Engineer: The target is bacterial thioredoxin.

Target sequence: MGQLTQITDAVFETEISGDTPVLVDFWAEWCGPCRMVAPVLEQIAVEQSGRIRIVKLNVDENQHTPMHFGVTGIPTMILFKDGQMVERIVGFLPKPQLLKRLEPHLPAVEATEAARKTA

Starting minibinder sequence: QYYYYSYYEENEELFKMMFEAFELYEKGELTKELVKKFAERVDKADIPEEFKKTDKEFVEFLREEMLKRENQ

Structure prediction before any mutation:
Amino acid sequence: MGQLTQITDAVFETEISGDTPVLVDFWAEWCGPCRMVAPVLEQIAVEQSGRIRIVKLNVDENQHTPMHFGVTGIPTMILFKDGQMVERIVGFLPKPQLLKRLEPHLPAVEATEAARKTA
Amino acid sequence: QYYYYSYYEENEELFKMMFEAFELYEKGELTKELVKKFAERVDKADIPEEFKKTDKEFVEFLREEMLKRENQ
């Protein structure tokens, strides 16, 4: 199951406070276009692992955070870096365009297994 | 009393055209005629300006991708 982590109003501030940029997807069950966004975000989460965290916040179950950030339409995605909003994407974009918006804010890609040297 | 707007609830045809354009683009089967119809529907849509800006960005992306195919 490629489902992304669900977060709530209660944990929101903690979730966006880490060293890794966090993309928050504001969604609801009744939102058709939100279903087009989900698989794109799941692909990005896998492909950009370690550079971005992607989480979802259901606006029917959590009303404080959407209201605070002026989210009045869904899908809306907000990228947080260092606790601050650095991108706001309203509506659907294909993966290349979404990455174009996100990439400037992501940390540099670090080498994985091949770059690991003896300690 | 707080509610959220989405394409699907009030703009089913726009959503269907957006979905079709995206699927055909991924298959390499998108046509200029469909992109033109999608662009016209976006221009006429009664949707919030923030959504319309994003939909127009998607239209421009599709136009650029089709132009690249013609120049190859």
């Amino acid at each position: 199951m490629g489902q992304l982590t669900q977060i709530t109003d209660a944990v929101f501030e903690t979730e966006i406070s880490g060293d890794t940029p966090v993309l928050v997807d504001f969604w609801a069950e009744w939102c058709g276009p939100c279903r087009m966004v989900a698989p794109v975000l799941e692909q990005i989460a896998v492909e950009q692992s370690g550079r971005i965290r992607i989480v979802k916040l259901n606006v029917d179950e959590n009303q404080h955070t959407p209201m605070h950030f002026g989210v009045t339409g869904i899908p809306t995605m907000i990228l947080f870096k260092d606790g601050q909003m650095v991108e706001r994407i309203v509506g659907f974009l294909p993966k290349p365009q979404l990455l174009k918006r996100l990439e400037p804010h992501l940390p540099a890609v670090e080498a994985t297994e091949a770059a690991r040297k003896t300690a | 009393q707080y509610y959220y707007y989405s394409y699907y609830e009030e703009n089913e045809e726009l959503f269907k055209m957006m979905f079709e354009a995206f699927e055909l683009y991924e298959k390499g089967e998108l046509t200029k005629e469909l992109v033109k119809k999608f662009a016209e529907r976006v221009d006429k849509a009664d949707i919030p300006e923030e959504f319309k800006k994003t939909d127009k960005e998607f239209v421009e992306f599709l136009r650029e991708e089709m132009l690249k195919r013609e120049n190859q």

Analyst: Every structure and every effect on binding here is a computational prediction, not a measurement.

Engineer: Take the binder mutations Y to H at position 2, S to T at position 6 and F to E at position 51. Does this variant retain, exceed or fall short of the starting design's binding?

Analyst: It is predicted to fall far short, so the starting design remains our reference. Binder F51 rests against target G73, I74, V90 and G91, whereas the variant has no reliable placement. A charge on that nonpolar patch is the likeliest cause, since binder Y2 and S6 have no steady contacts to lose.

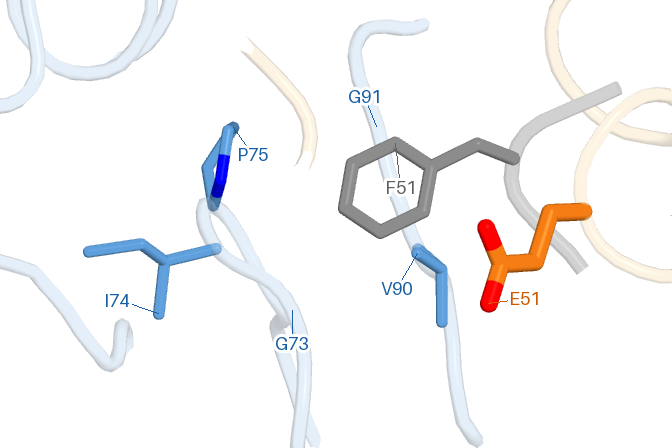
F to E at position 51 beside target I74, V90 and G91, with the old side chain gray, the new one orange and target residues blue. Only one of the repeated predictions is pictured each time, with dashes for its possible hydrogen bonds; the description keeps to bonds found in a majority of the models.

Engineer: How does F to K at position 61 stack up against the reference?

Analyst: Far behind in predicted binding. Binder F61 covers target P94, P96 and Q97, and with lysine no convincing complex emerges. Those prolines probably suit a flat hydrophobic ring better than a flexible, charged chain.

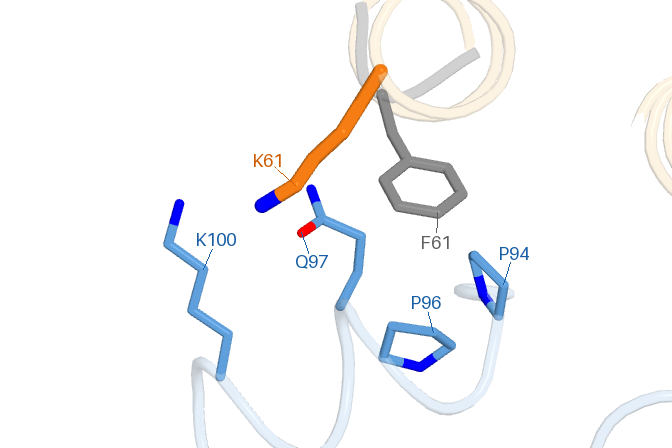
F to K at position 61, overlaid on the reference pose near target P94, P96 and Q97.

Engineer: Would Y to F at position 4, F to L at position 22 and F to M at position 51 cost the binder grip?

Analyst: Yes, its modelled grip loosens. Binder F4 trades target W30 for V59, V71 and T72. Binder L22 keeps only target F92, binder M51 keeps only target V90, and binder F58 leaves target F92. Thinner packing may be responsible, though no mutation is isolated.

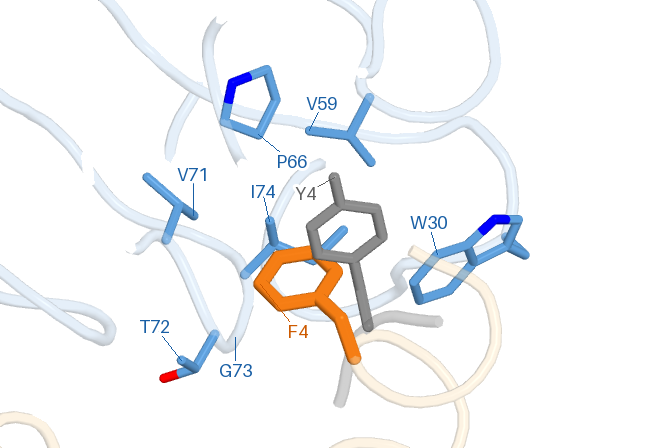
Y to F at position 4 among target W30, V59, V71 and I74.

Engineer: Explain what K to R at position 16 does to binding.

Analyst: It enhances predicted binding, and this variant becomes the reference. Neither side chain touches the target steadily, so direct contacts don't explain the gain.

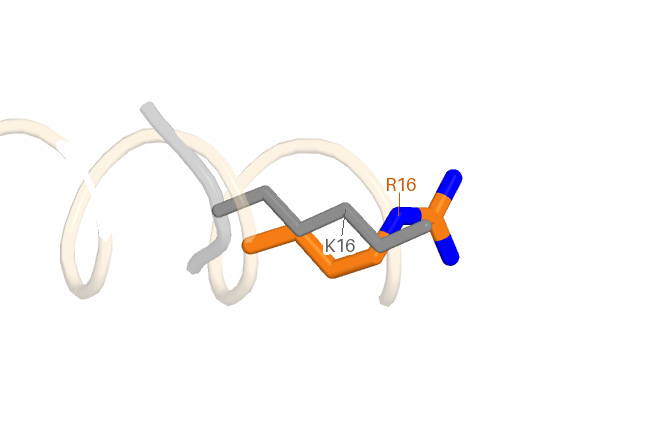
K to R at position 16, with no target residue near enough to draw.

Engineer: Is binding retained with Y to G at position 4, Y to L at position 5 and E to I at position 50?

Analyst: It is predicted to fall far short. In this reference, binder Y4 nestles among target W30, V59, P66, V71, T72 and I74, while binder Y5 pairs its backbone with target T72 and I74. Both loop positions disengage. Binder I50 still touches target V90 but cannot keep the salt bridge to target R88. Any of these losses could matter.

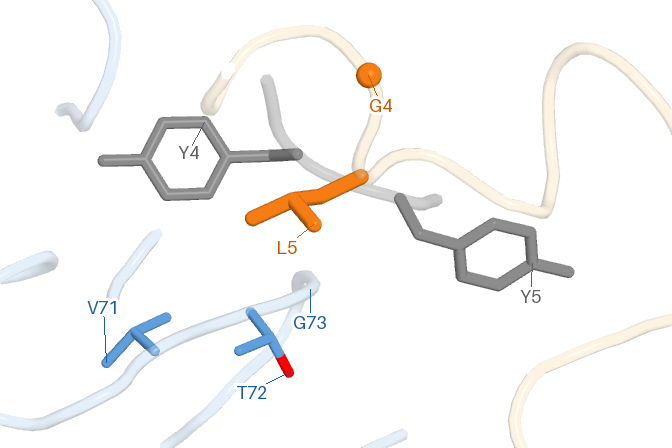
Y to G at position 4 and Y to L at position 5 near target V71, T72 and G73, with the old binder overlaid on the new pose.

Engineer: How does F to H at position 22 with K to Q at position 56 compare?

Analyst: It comes out ahead in predicted binding and becomes the reference. Binder H22, another flat ring, meets target M36, F92 and P94 as phenylalanine does, and position 56 has no steady contact either way. The contacts leave the gain unexplained.

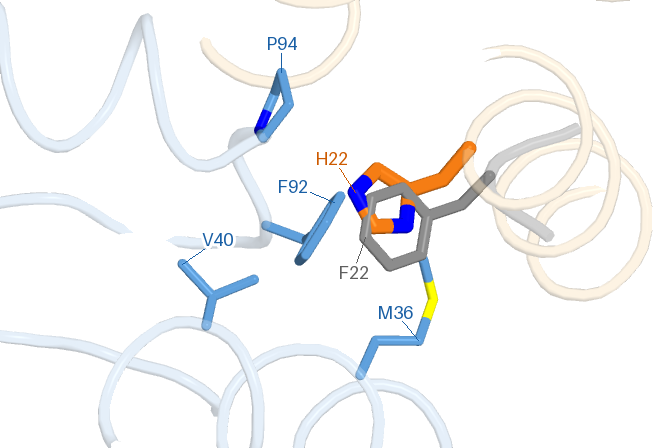
F to H at position 22 beside target M36, F92 and P94.

Engineer: Would the binder lose grip with Y to G at position 4 alone?

Analyst: Yes, its grip is expected to loosen. Tyrosine fills the hydrophobic patch around target W30 and I74, while glycine only grazes W30. Binder Y5 also loses its hydrogen bond to target T72, and binder S6 releases target I74, suggesting that the ring anchors the surrounding loop.

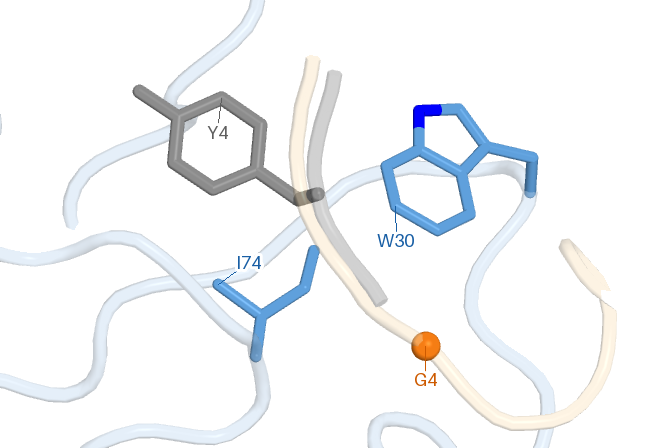
Y to G at position 4 near target W30 and I74, with the old binder overlaid on the new pose.

Engineer: What does Y to L at position 7 do?

Analyst: It impairs computed binding. Leucine still touches target P33, but binder M18 loses that proline and binder S6 lets go of target I74. The tyrosine may help position the binder around it.

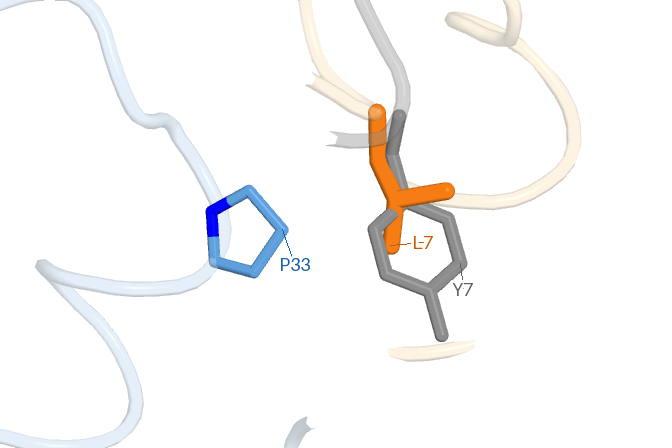
Y to L at position 7 beside target P33.

Engineer: Do F to M at position 15, E to R at position 50 and E to F at position 57 together retain the reference's binding?

Analyst: They fall far short in the prediction, which finds no trustworthy pose. In the reference, binder F15 lies on target G32, P33 and M36, while binder E50 and E57 form salt bridges with target R88 and R101 respectively. Removing both acids and putting a positive charge near R88 plausibly hurts, though the lost ring may contribute.

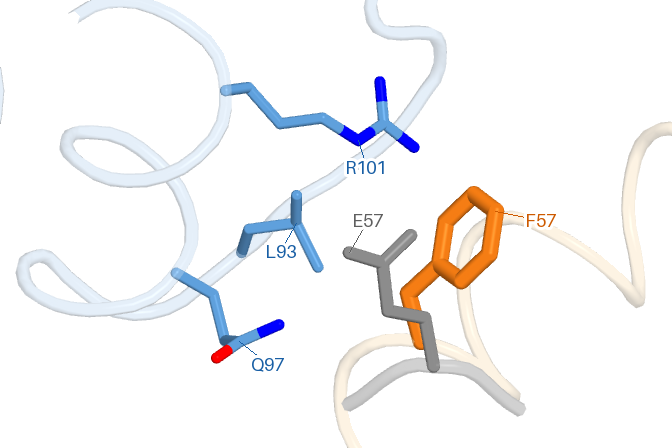
E to F at position 57, overlaid on the reference pose near target L93, Q97 and R101.

Engineer: How does E to Q at position 57 with F to I at position 58 stack up?

Analyst: Far behind in modelled binding, with no dependable docking. Glutamine lacks the charge that pairs with target R101, and branched isoleucine may fit poorly where binder F58 meets target F92 and P94. The effects can't be separated.

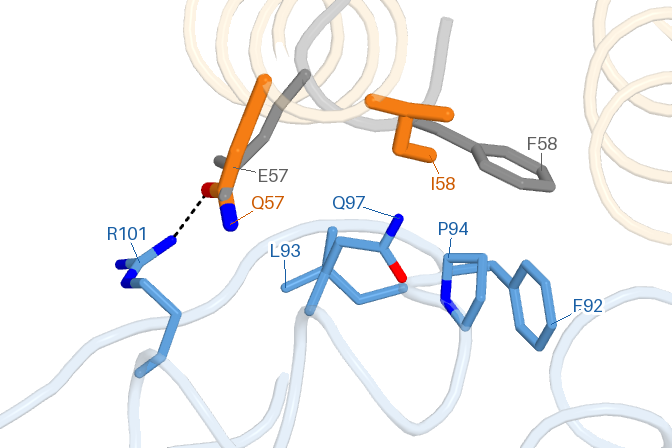
E to Q at position 57 and F to I at position 58 near target F92, P94 and R101.

Engineer: Would F to Y at position 15 lose grip?

Analyst: No, the predicted grip stays about the same, and the reference keeps F15. Tyrosine preserves the packing on target G32, P33 and M36 and adds a hydrogen bond to the G32 backbone. That bond may merely repay the cost of taking the hydroxyl out of water.

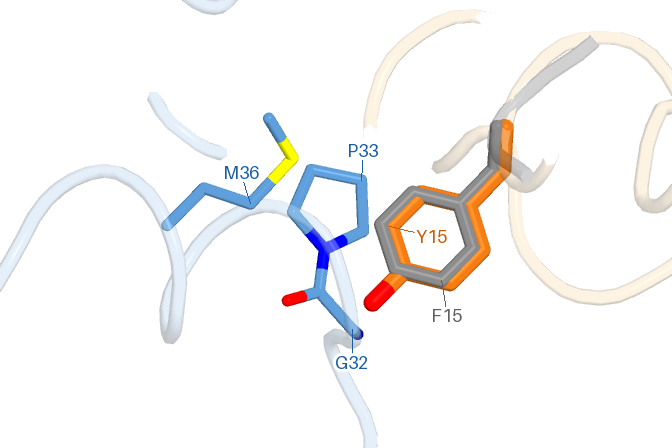
F to Y at position 15 beside target G32, P33 and M36.

Engineer: Explain the effect of Y to L at position 2, F to I at position 19 and T to V at position 54.

Analyst: They severely impair predicted binding, leaving the pose uncertain. Binder T54 hydrogen-bonds to the backbone of target V90, which valine's similarly sized side chain cannot do. That is a plausible cause, but so is losing binder F19's ring against target M36.

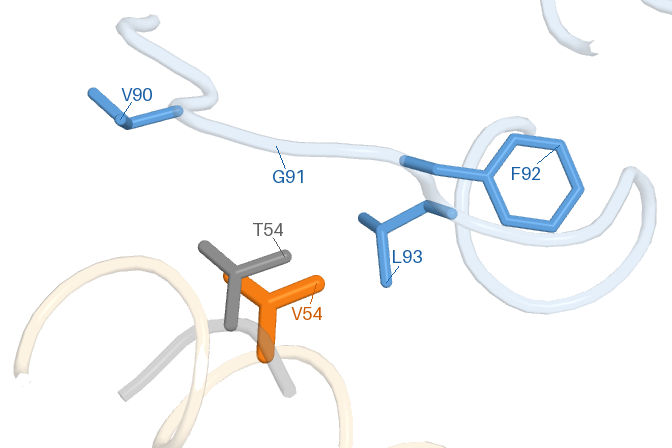
T to V at position 54 beside target V90, G91 and L93.

Engineer: Does S to K at position 6 with H to A at position 22 match, exceed or fall short of the reference?

Analyst: It falls far short in computed binding, with no credible complex. Binder S6 sits against target W30, C31 and I74, bonding to the I74 backbone, where lysine may be too long. Alanine meanwhile removes the ring facing target M36, F92 and P94. Either could be responsible.

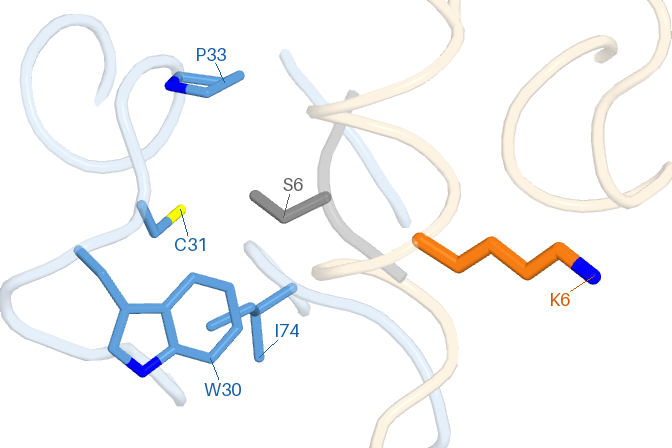
S to K at position 6, overlaid on the reference pose near target W30, C31 and I74.

Engineer: Where does F to L at position 19 with F to Y at position 51 stand?

Analyst: Behind the reference in predicted binding. Binder L19 still reaches target M36, and binder Y51 adds hydrogen bonds to the target backbone at G73, I74 and P75. The loop's contacts change too: binder Y2 gains target P66 and V71, but binder Y4 loses target T72 and binder S6 loses target I74. The new bonds apparently don't cover the cost of the other changes.

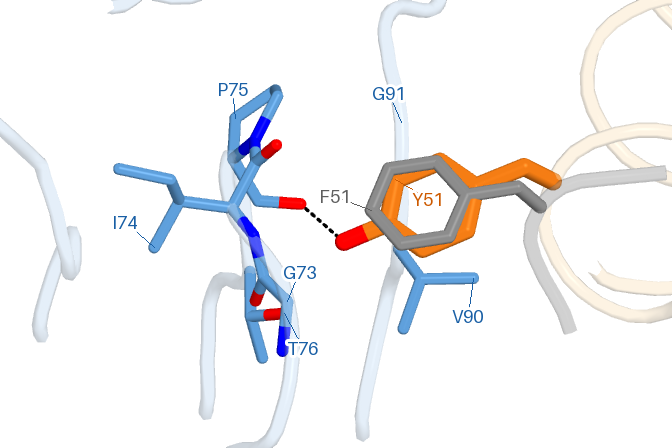
F to Y at position 51 beside target G73, I74, P75 and V90.

Engineer: Would grip suffer with Y to F at position 2, Y to D at position 25 and E to Q at position 50?

Analyst: Yes, the modelled grip loosens greatly. The binder shifts, and its F2 settles on target P66, V71 and T72 while its Y4, Y5 and S6 shed contacts. Position 50 loses target R88 and V90, and position 25 its faint touch on target P96. Both the displaced loop and the missing salt bridge are suspects.

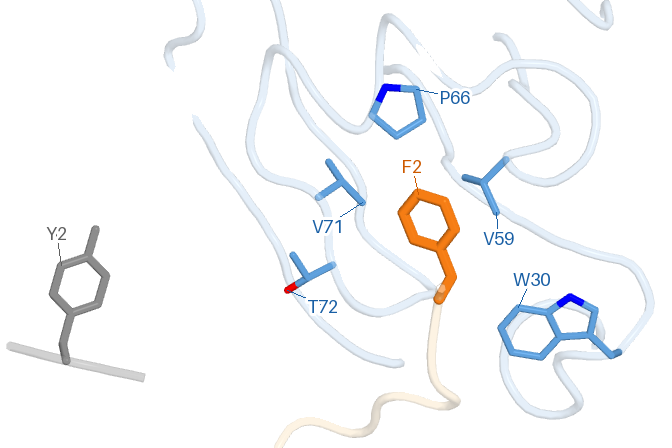
Y to F at position 2 near target P66, V71 and T72, with the old binder overlaid on the new pose.

Engineer: What do Y to P at position 2, D to N at position 55 and F to M at position 58 do?

Analyst: They enhance predicted binding, giving a new reference. Binder P2 picks up target Q63, binder M58 keeps target F92 and P94, and position 55 still has no steady contact. Binder E9 and E57 gain packing on target W30 and Q97 respectively, although binder S6 loses target I74 and binder M18 loses target P33. Proline may stiffen the loop, but no single mutation can take the credit.

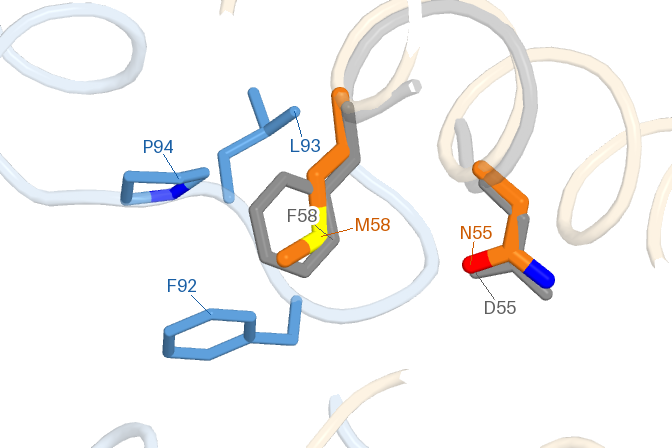
F to M at position 58 and D to N at position 55, with target F92, L93 and P94.

Engineer: On this reference, does Y to L at position 7 retain binding?

Analyst: It is again predicted to fall short. Leucine moves from target P33 to G73, I74 and V90, and binder Y8 joins the interface. However, binder F51 loses target G73 and I74, and binder F15 loses target G32. The loop seems to gain contacts at the helices' expense.

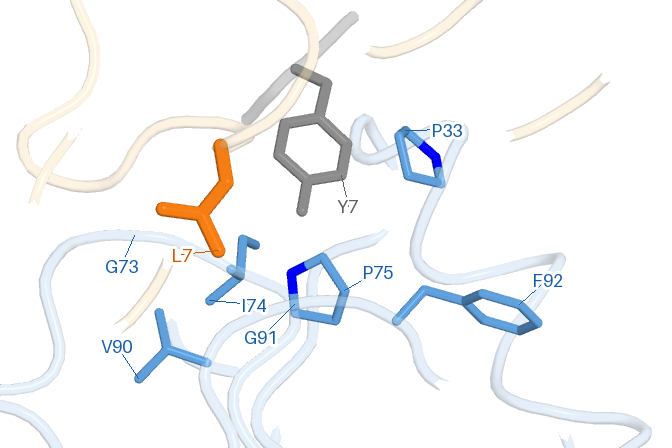
Y to L at position 7 with target P33, G73, I74 and V90.

Engineer: And how does Y to G at position 4 stack up now?

Analyst: Behind in computed binding, as before. Broad packing dwindles to a brush with target W30, binder Y5 loses its backbone pairing, and binder Y7 leaves target P33. Binder Y3 reaches target P66, apparently without replacing the anchor.

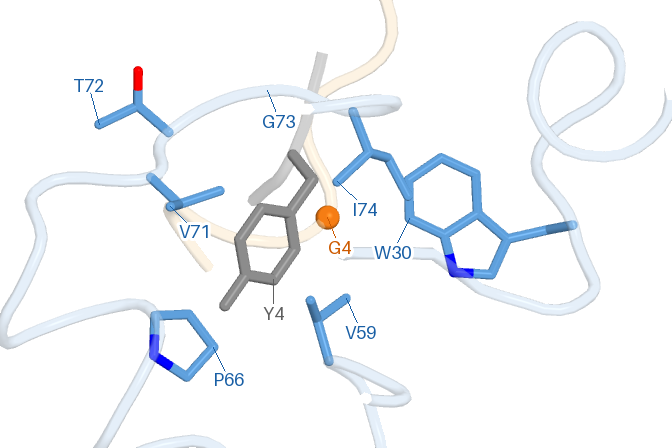
Y to G at position 4 among target W30, V59, P66 and I74.

Engineer: Would the binder lose grip with Y to M at position 4, F to Y at position 15 and F to L at position 19?

Analyst: Yes, its expected grip loosens. Binder M4 covers much of the tyrosine's patch but misses target P66 and V71. Binder Y15 keeps only target P33, while binder L19 retains target M36. Since Y15 alone is neutral on an earlier reference, the other mutations or the combination seem likelier causes.

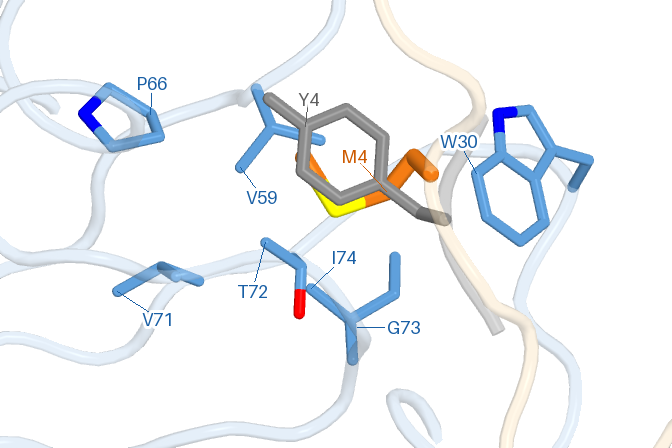
Y to M at position 4 among target W30, P66, V71 and I74.

Engineer: Which design is best overall?

Analyst: The current reference, predicted to bind far better than the start. It carries Y to P at position 2, K to R at position 16, F to H at position 22, D to N at position 55, K to Q at position 56 and F to M at position 58.

Final sequence: QPYYYSYYEENEELFRMMFEAHELYEKGELTKELVKKFAERVDKADIPEEFKKTNQEMVEFLREEMLKRENQ

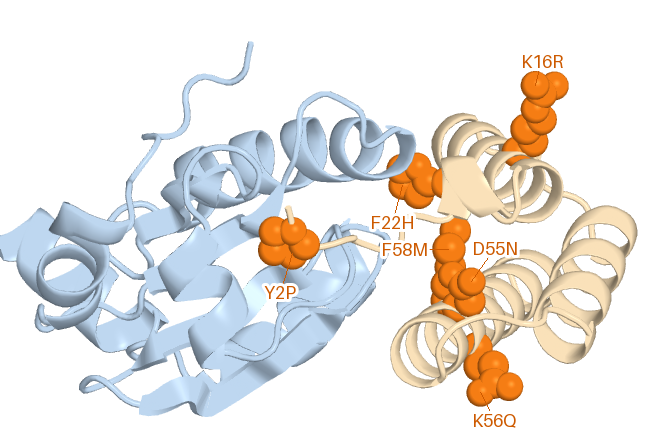
The final complex, with the target pale blue, the binder pale orange and side chains that differ from the start as orange spheres.

Engineer: What does this target want from a binder?

Analyst: The predictions favor broad hydrophobic coverage with a few matched polar groups. The clearest evidence supports aromatic rings at binder position 4, against target W30 and I74, at position 7, by target P33, and at position 61, over target P94 and P96. At position 15, phenylalanine and tyrosine serve about equally.

Combined mutations suggest, less certainly, keeping binder F19 and F51, a ring such as histidine at 22, and methionine or phenylalanine at 58. They also favor glutamates at 50 and 57 facing target R88 and R101, threonine at 54 for the target V90 backbone, and a small residue at 6 beside binder Y5's backbone pairing.

The predictions argue against putting charges on the nonpolar patches, shrinking the anchoring rings, removing the acids that face the target's arginines, and adding contacts that displace established ones.